Q: What surface of the target does the binder cover?

A: The target is an Lrp/AsnC ligand binding domain-containing protein from Alphaproteobacteria. The minibinder lays its third helix across a target helix, the neighbouring strands and a loop. All structures and binding effects here are computed predictions, not experimental findings.

Q: The target sequence is MFVSTSQDGPHRTLTLMETGTLLGFTVRVREDYDVNAVRAVMMVEVVGKSTTQVIRKLRGLTEISALHTTNGNWDLVADIRAASLADFDRVLREVRMIDGVANSETSLLLSSV

The binder starts as SILREAHRFFARLFRRLGRRGVGPAEARRENRRSLRAFLRRNAGRVTPDDAILIDIIAMNLQTRYLRAVARAARAAQ

Folding the sequences together gives this model.
Amino acid sequence: MFVSTSQDGPHRTLTLMETGTLLGFTVRVREDYDVNAVRAVMMVEVVGKSTTQVIRKLRGLTEISALHTTNGNWDLVADIRAASLADFDRVLREVRMIDGVANSETSLLLSSV
Amino acid sequence: SILREAHRFFARLFRRLGRRGVGPAEARRENRRSLRAFLRRNAGRVTPDDAILIDIIAMNLQTRYLRAVARAARAAQ
């Protein structure tokens, strides 16, 4: 999840050091990357039997527009929509403080393809 | 750019921690300390939005490190 802006032409290129190492794939910053509205996907790992409590606390955050259980290496996937990057940062900090959240990883959604 | 520099800095940090076998609690402390130091050292070059993005970079790399440590611990059992 690495963001940069470019003044070049009709597309913007996120500079990635290695595909699949840091961000998982190449993204393109859409025209006027505007930090007033931020969309992201957050993967959450939950400790032990804390899932119900963590879900309840996550649903208390209005910026989480959708929350899903999942299988595999993560327990929850959250869709985040925040009015600004500052609001997004606050949400991330609140999630990190929830008892039962062991780890989280966040991918900013820069453009649709 | 400052974001690219931050990525290199934290990637190098976690590679060093991996070679030293640093455990989860110490890795979190090292990352928090390094993030504060990086932002302070580069304050004149970092916008408020950059600081948020750099925090995300540091936290994502920390998460990947901690999960790798956990996998290695399970494999050693």

Each step edits the parent, the best design so far. What does N60S do?

A: Binder N60 rests against target E105 and hydrogen-bonds to the backbone of T106. The variant scores below the parent and cannot be placed reliably. Serine may be too short to reach that backbone.

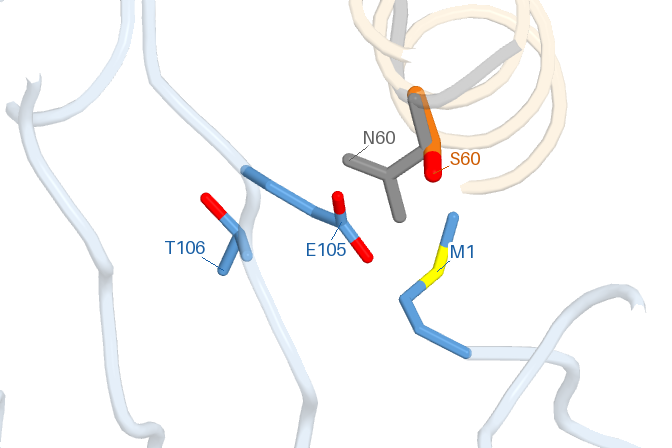
N60S overlaid on the parent's pose near target M1, E105 and T106, with the old side chain gray, the new one orange and target residues blue. These views use one predicted model apiece and draw its polar contacts as dashes; the text counts only contacts that most of the models share.

Q: What about D49G+D55I?

A: Binder D49 touches target L85, while D55 forms a salt bridge with target R96 close to the like-charged D89. The pair gives a poorer predicted binder, with an uncertain pose. Losing the bridge or loosening the helix with glycine could each contribute.

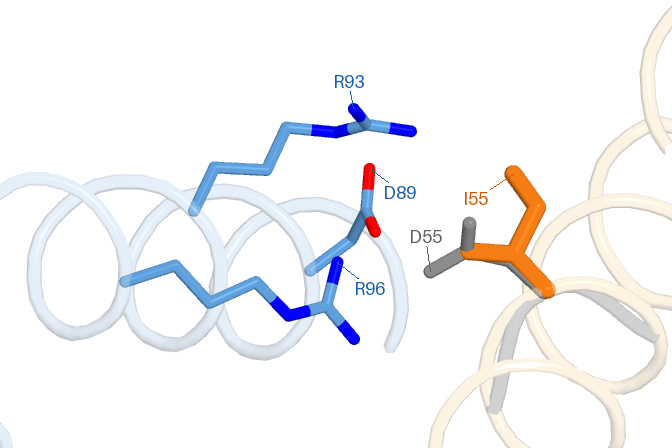
D55I overlaid on the parent's pose beside target D89, R93 and R96.

Q: And D49N?

A: This alters the residue against target L85 again, and scores level with the parent, which stays. Asparagine keeps the contact, so the charge seems dispensable.

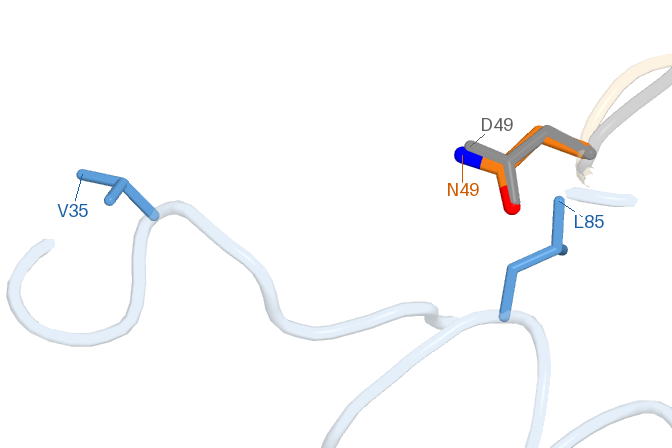
D49N with target V35 and L85.

Q: How does M59H fare?

A: Binder M59 lies against target R96. The variant scores far above the parent and replaces it. Histidine keeps that contact and adds a hydrogen bond to target S104, probably helping to tie the target's helix and strand to one binder position.

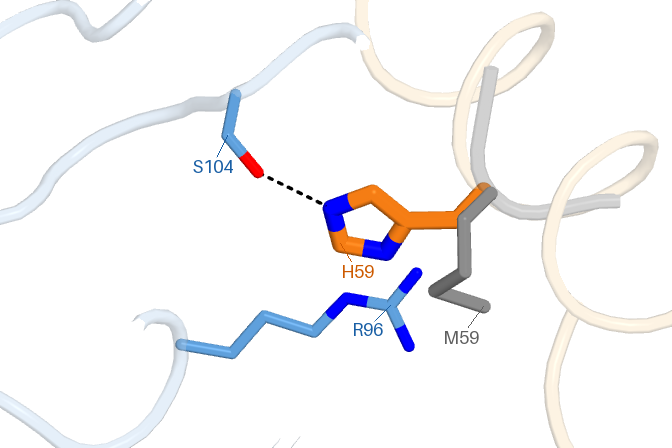
M59H with target R96 and S104.

Q: What follows from H59D+R64N?

A: Binder H59 contacts target R96 and S104, and R64 forms a salt bridge with target E105. This design is far inferior by the score, with no dependable pose. Both shorter side chains may fall short of their partners, but their effects cannot be separated.

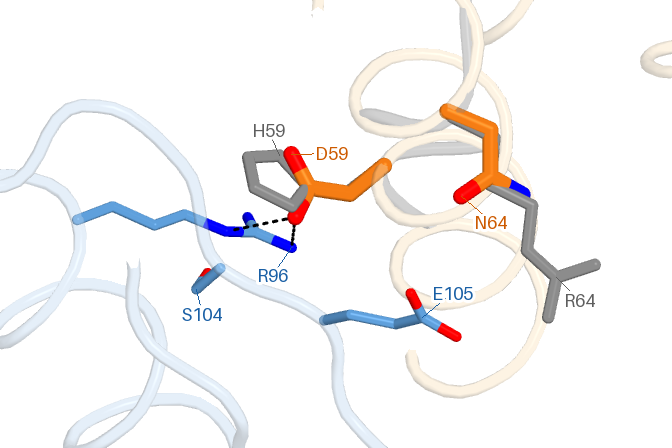
H59D+R64N with target R96, S104 and E105.

Q: What does H7R do?

A: H7, in the binder's first helix, has no consistent target contact. The variant is a better predicted binder and becomes the parent. Arginine makes no lasting contact either, so the interface does not explain the gain.

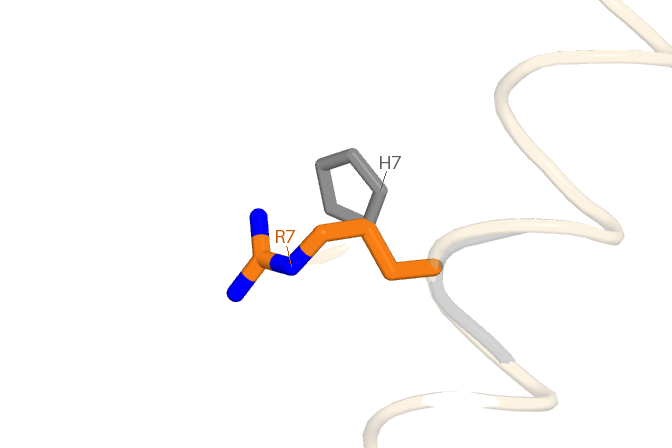
H7R, with no target residue close enough to draw.

Q: And R28K+D55R?

A: R28, in the binder's second helix, hydrogen-bonds to the backbone of target A102, and D55 pairs with target R96. Together the edits score far below the parent. K28 loses its contact, and binder T63 leaves target W74. R55 bridges to target D89 but sits near the positive R93, so repulsion may add to these losses.

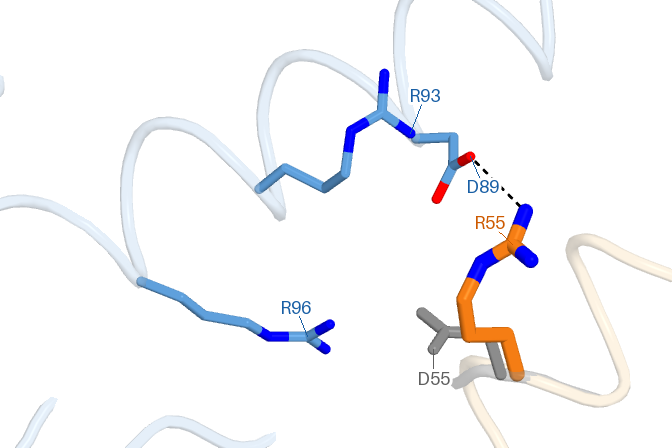
D55R with target D89, R93 and R96.

Q: What about D55N alone?

A: It removes the charge facing target R96 and D89, and is inferior by the score. N55 hydrogen-bonds to R96, while binder R64 gains contact with target E105 and T63 loses target W74. The salt bridge is apparently worth more than relief from D89's repulsion.

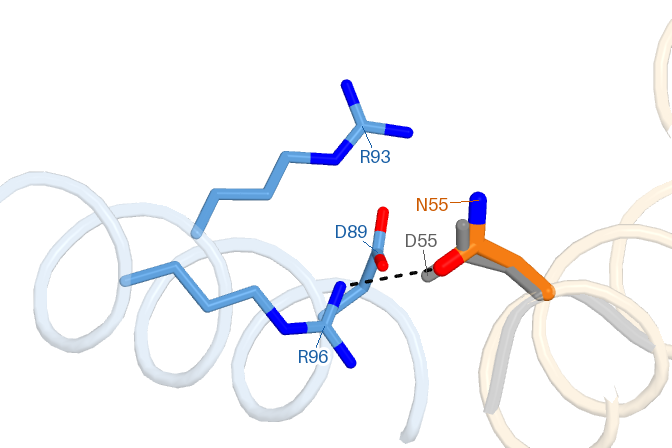
D55N with target D89, R93 and R96.

Q: How does I56D turn out?

A: Binder I56 nestles against target F88 and L92. The variant is a much poorer predicted binder. Aspartate only grazes target L92, R96 and T106, and binder T63 again loses target W74. A charge probably cannot replace a hydrocarbon side chain on this oily patch.

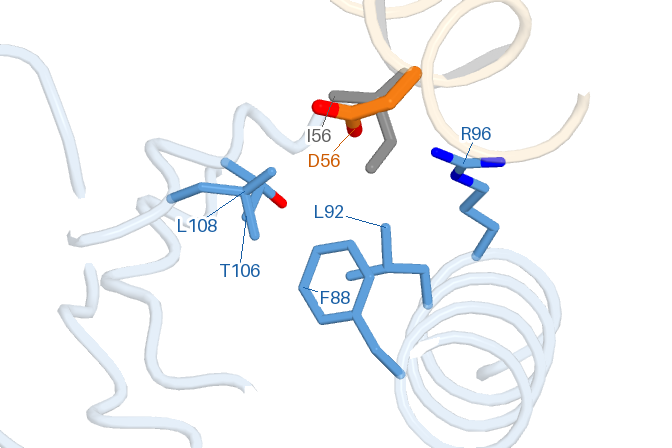
I56D with target F88, L92, R96, T106 and L108.

Q: What happens with A11P+L66S?

A: Binder A11, in the first helix, has no stable target contact, and L66 just brushes target N103. The pair scores above the parent and is carried forward. Neither position gains a contact, but binder I56 now reaches target L108. A subtle shift in fit may help, though neither edit can be credited alone.

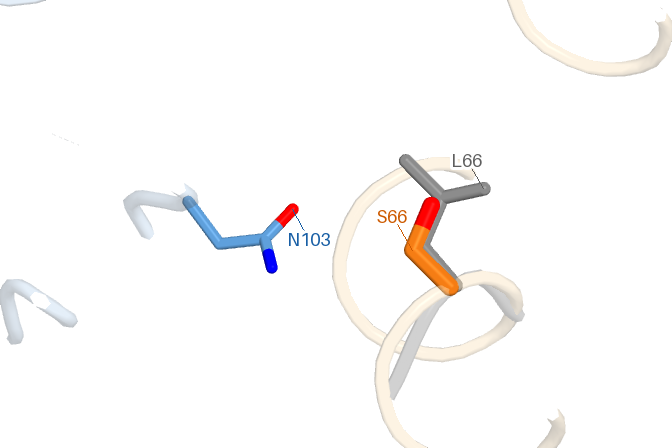
L66S with target N103.

Q: And T63N?

A: Binder T63 fits against target W74, N103 and S104, and hydrogen-bonds to the S104 backbone. The variant falls far below the parent in score, and its placement is unreliable. Although polar, asparagine may lack the compact shape this spot needs.

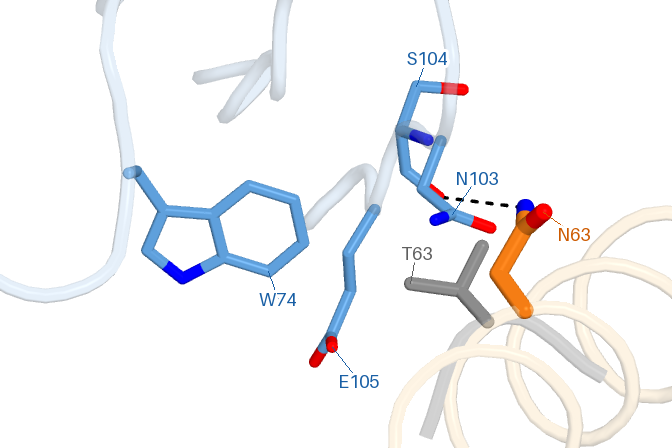
T63N with target W74, N103, S104 and E105.

Q: What does R67H do?

A: Binder R67 forms a salt bridge with target E45, hydrogen-bonds to the N73 backbone and lies against W74. By the score, the variant is far inferior. Histidine retains W74 and hydrogen-bonds to E45, but loses the salt bridge and backbone bond, likely for want of arginine's charge and reach.

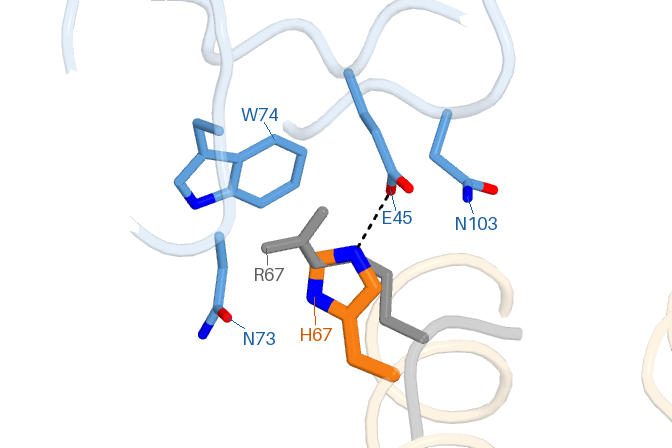
R67H with target E45, N73, W74 and N103.

Q: What about L53A?

A: Binder L53 leans on target L85. The edit makes a poorer predicted binder. Alanine holds no contact, and although binder I52 picks up target F88 and I56 picks up target T106, these apparently fail to offset the lost hydrophobic packing.

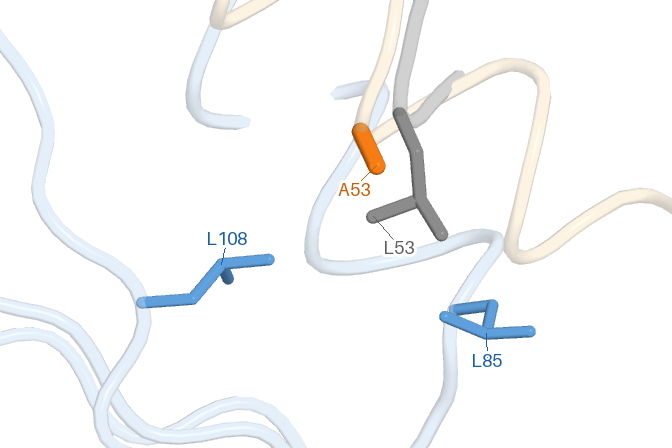
L53A with target L85 and L108.

Q: And D55K?

A: This reverses the charge paired with target R96, and scores far below the parent. Like arginine, lysine bridges to target D89 while approaching R93, and binder T63 loses target W74. With no accompanying edit, this suggests that positive charge itself suits a site beside target arginines poorly.

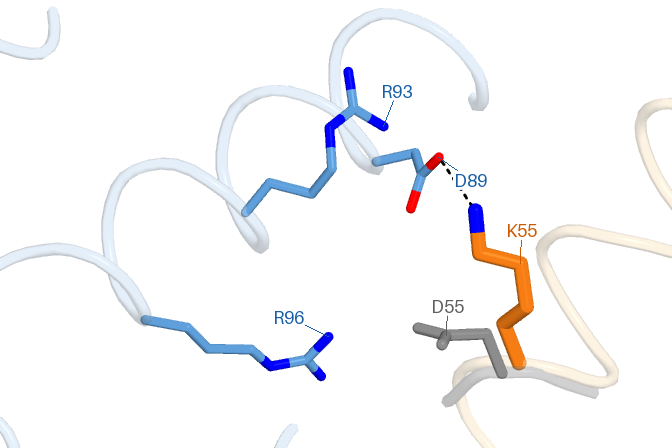
D55K with target D89, R93 and R96.

Q: How does L17A fare?

A: L17, in the binder's first helix, makes no regular target contact. The score is essentially unchanged, and the parent stays. A17 also stays clear of the target. Binder H59 gains a bond to the target S104 backbone while I56 loses target L108, changes that may cancel.

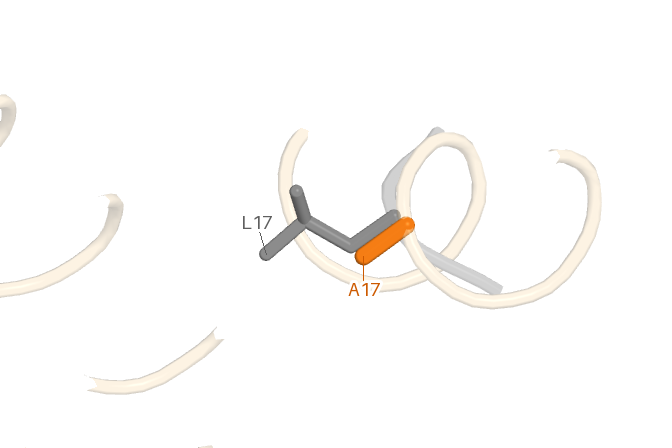
L17A, with no target residue close enough to draw.

Q: What comes of D55M+S66H?

A: Binder D55 bridges to target R96, and S66 lightly touches target N103. The result is a far poorer predicted binder whose position is uncertain. Losing the bridge fits the other D55 results, but H66 may share the cost.

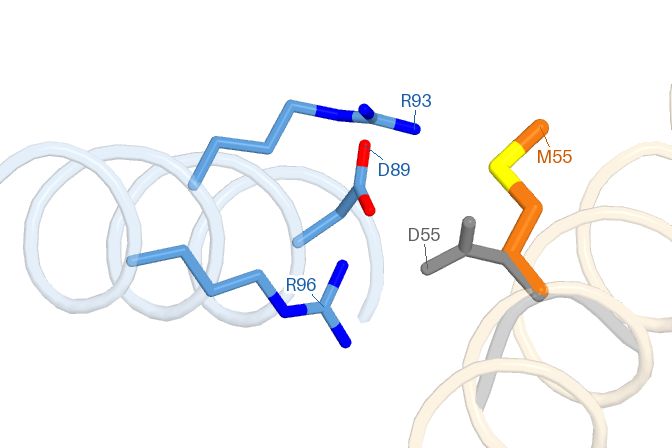
D55M overlaid on the parent's pose beside target D89, R93 and R96.

Q: And T63I?

A: This replaces the binder threonine that meets target W74, N103 and S104. It scores far below the parent. Isoleucine keeps only N103. Binder H59 trades its hydrogen bond to target S104 for one to R96, I56 loses target L108, and D55 gains a bridge to target R93. Since asparagine also fares badly, both threonine's hydroxyl and its size probably matter.

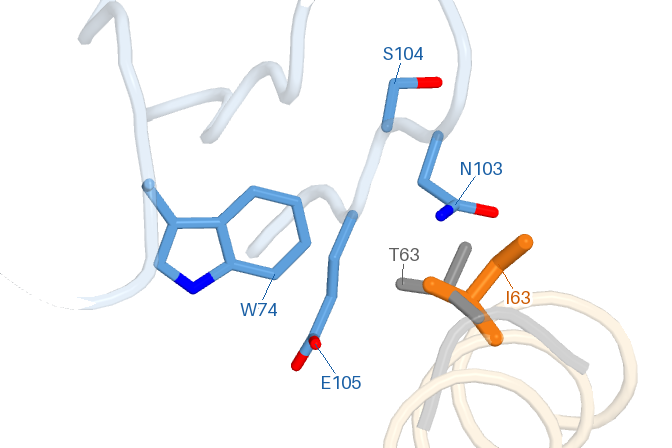
T63I with target W74, N103, S104 and E105.

Q: What does L53M+R64H do?

A: Binder L53 touches target L85, and R64 pairs with target E105. The combination is inferior by the score. Methionine contacts target L108 instead, and histidine offers E105 a hydrogen bond in place of the salt bridge. Either change could account for the drop.

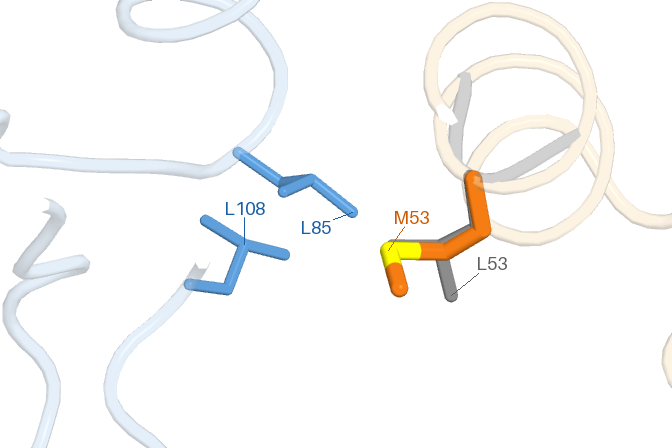
L53M with target L85 and L108.

Q: Which design is best overall?

A: The one carrying H7R+A11P+M59H+L66S, which scores far above the start and has a confidently predicted interface.

Its sequence is SILREARRFFPRLFRRLGRRGVGPAEARRENRRSLRAFLRRNAGRVTPDDAILIDIIAHNLQTRYSRAVARAARAAQ

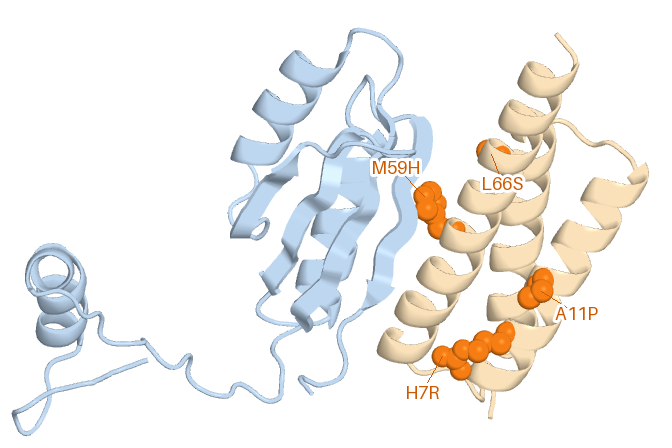
The final complex, with the target pale blue, the binder pale orange and side chains differing from the start as orange spheres.

Q: What does this target want from a binder?

A: The predictions favor a helix with hydrophobic side chains at one end of the site and well-matched polar ones along the rest. Binder L53 and I56 cover target L85, F88, L92 and L108, with I52 alongside. Position 49 accepts aspartate or asparagine.

Position 55 prefers a negative charge facing target R96, despite nearby D89. Histidine at 59 links target R96 and S104, while N60 and the compact T63 hydrogen-bond to the target's strand backbone. Arginine at 67 reaches target E45, N73 and W74. Arginine at 64 pairs with target E105, though its value is less certain because it changes only alongside other edits.

The predictions argue against shrinking L53 or N60, putting a charge at 56, neutralizing or reversing D55, and replacing T63 or R67 with residues that lose their backbone hydrogen bonds.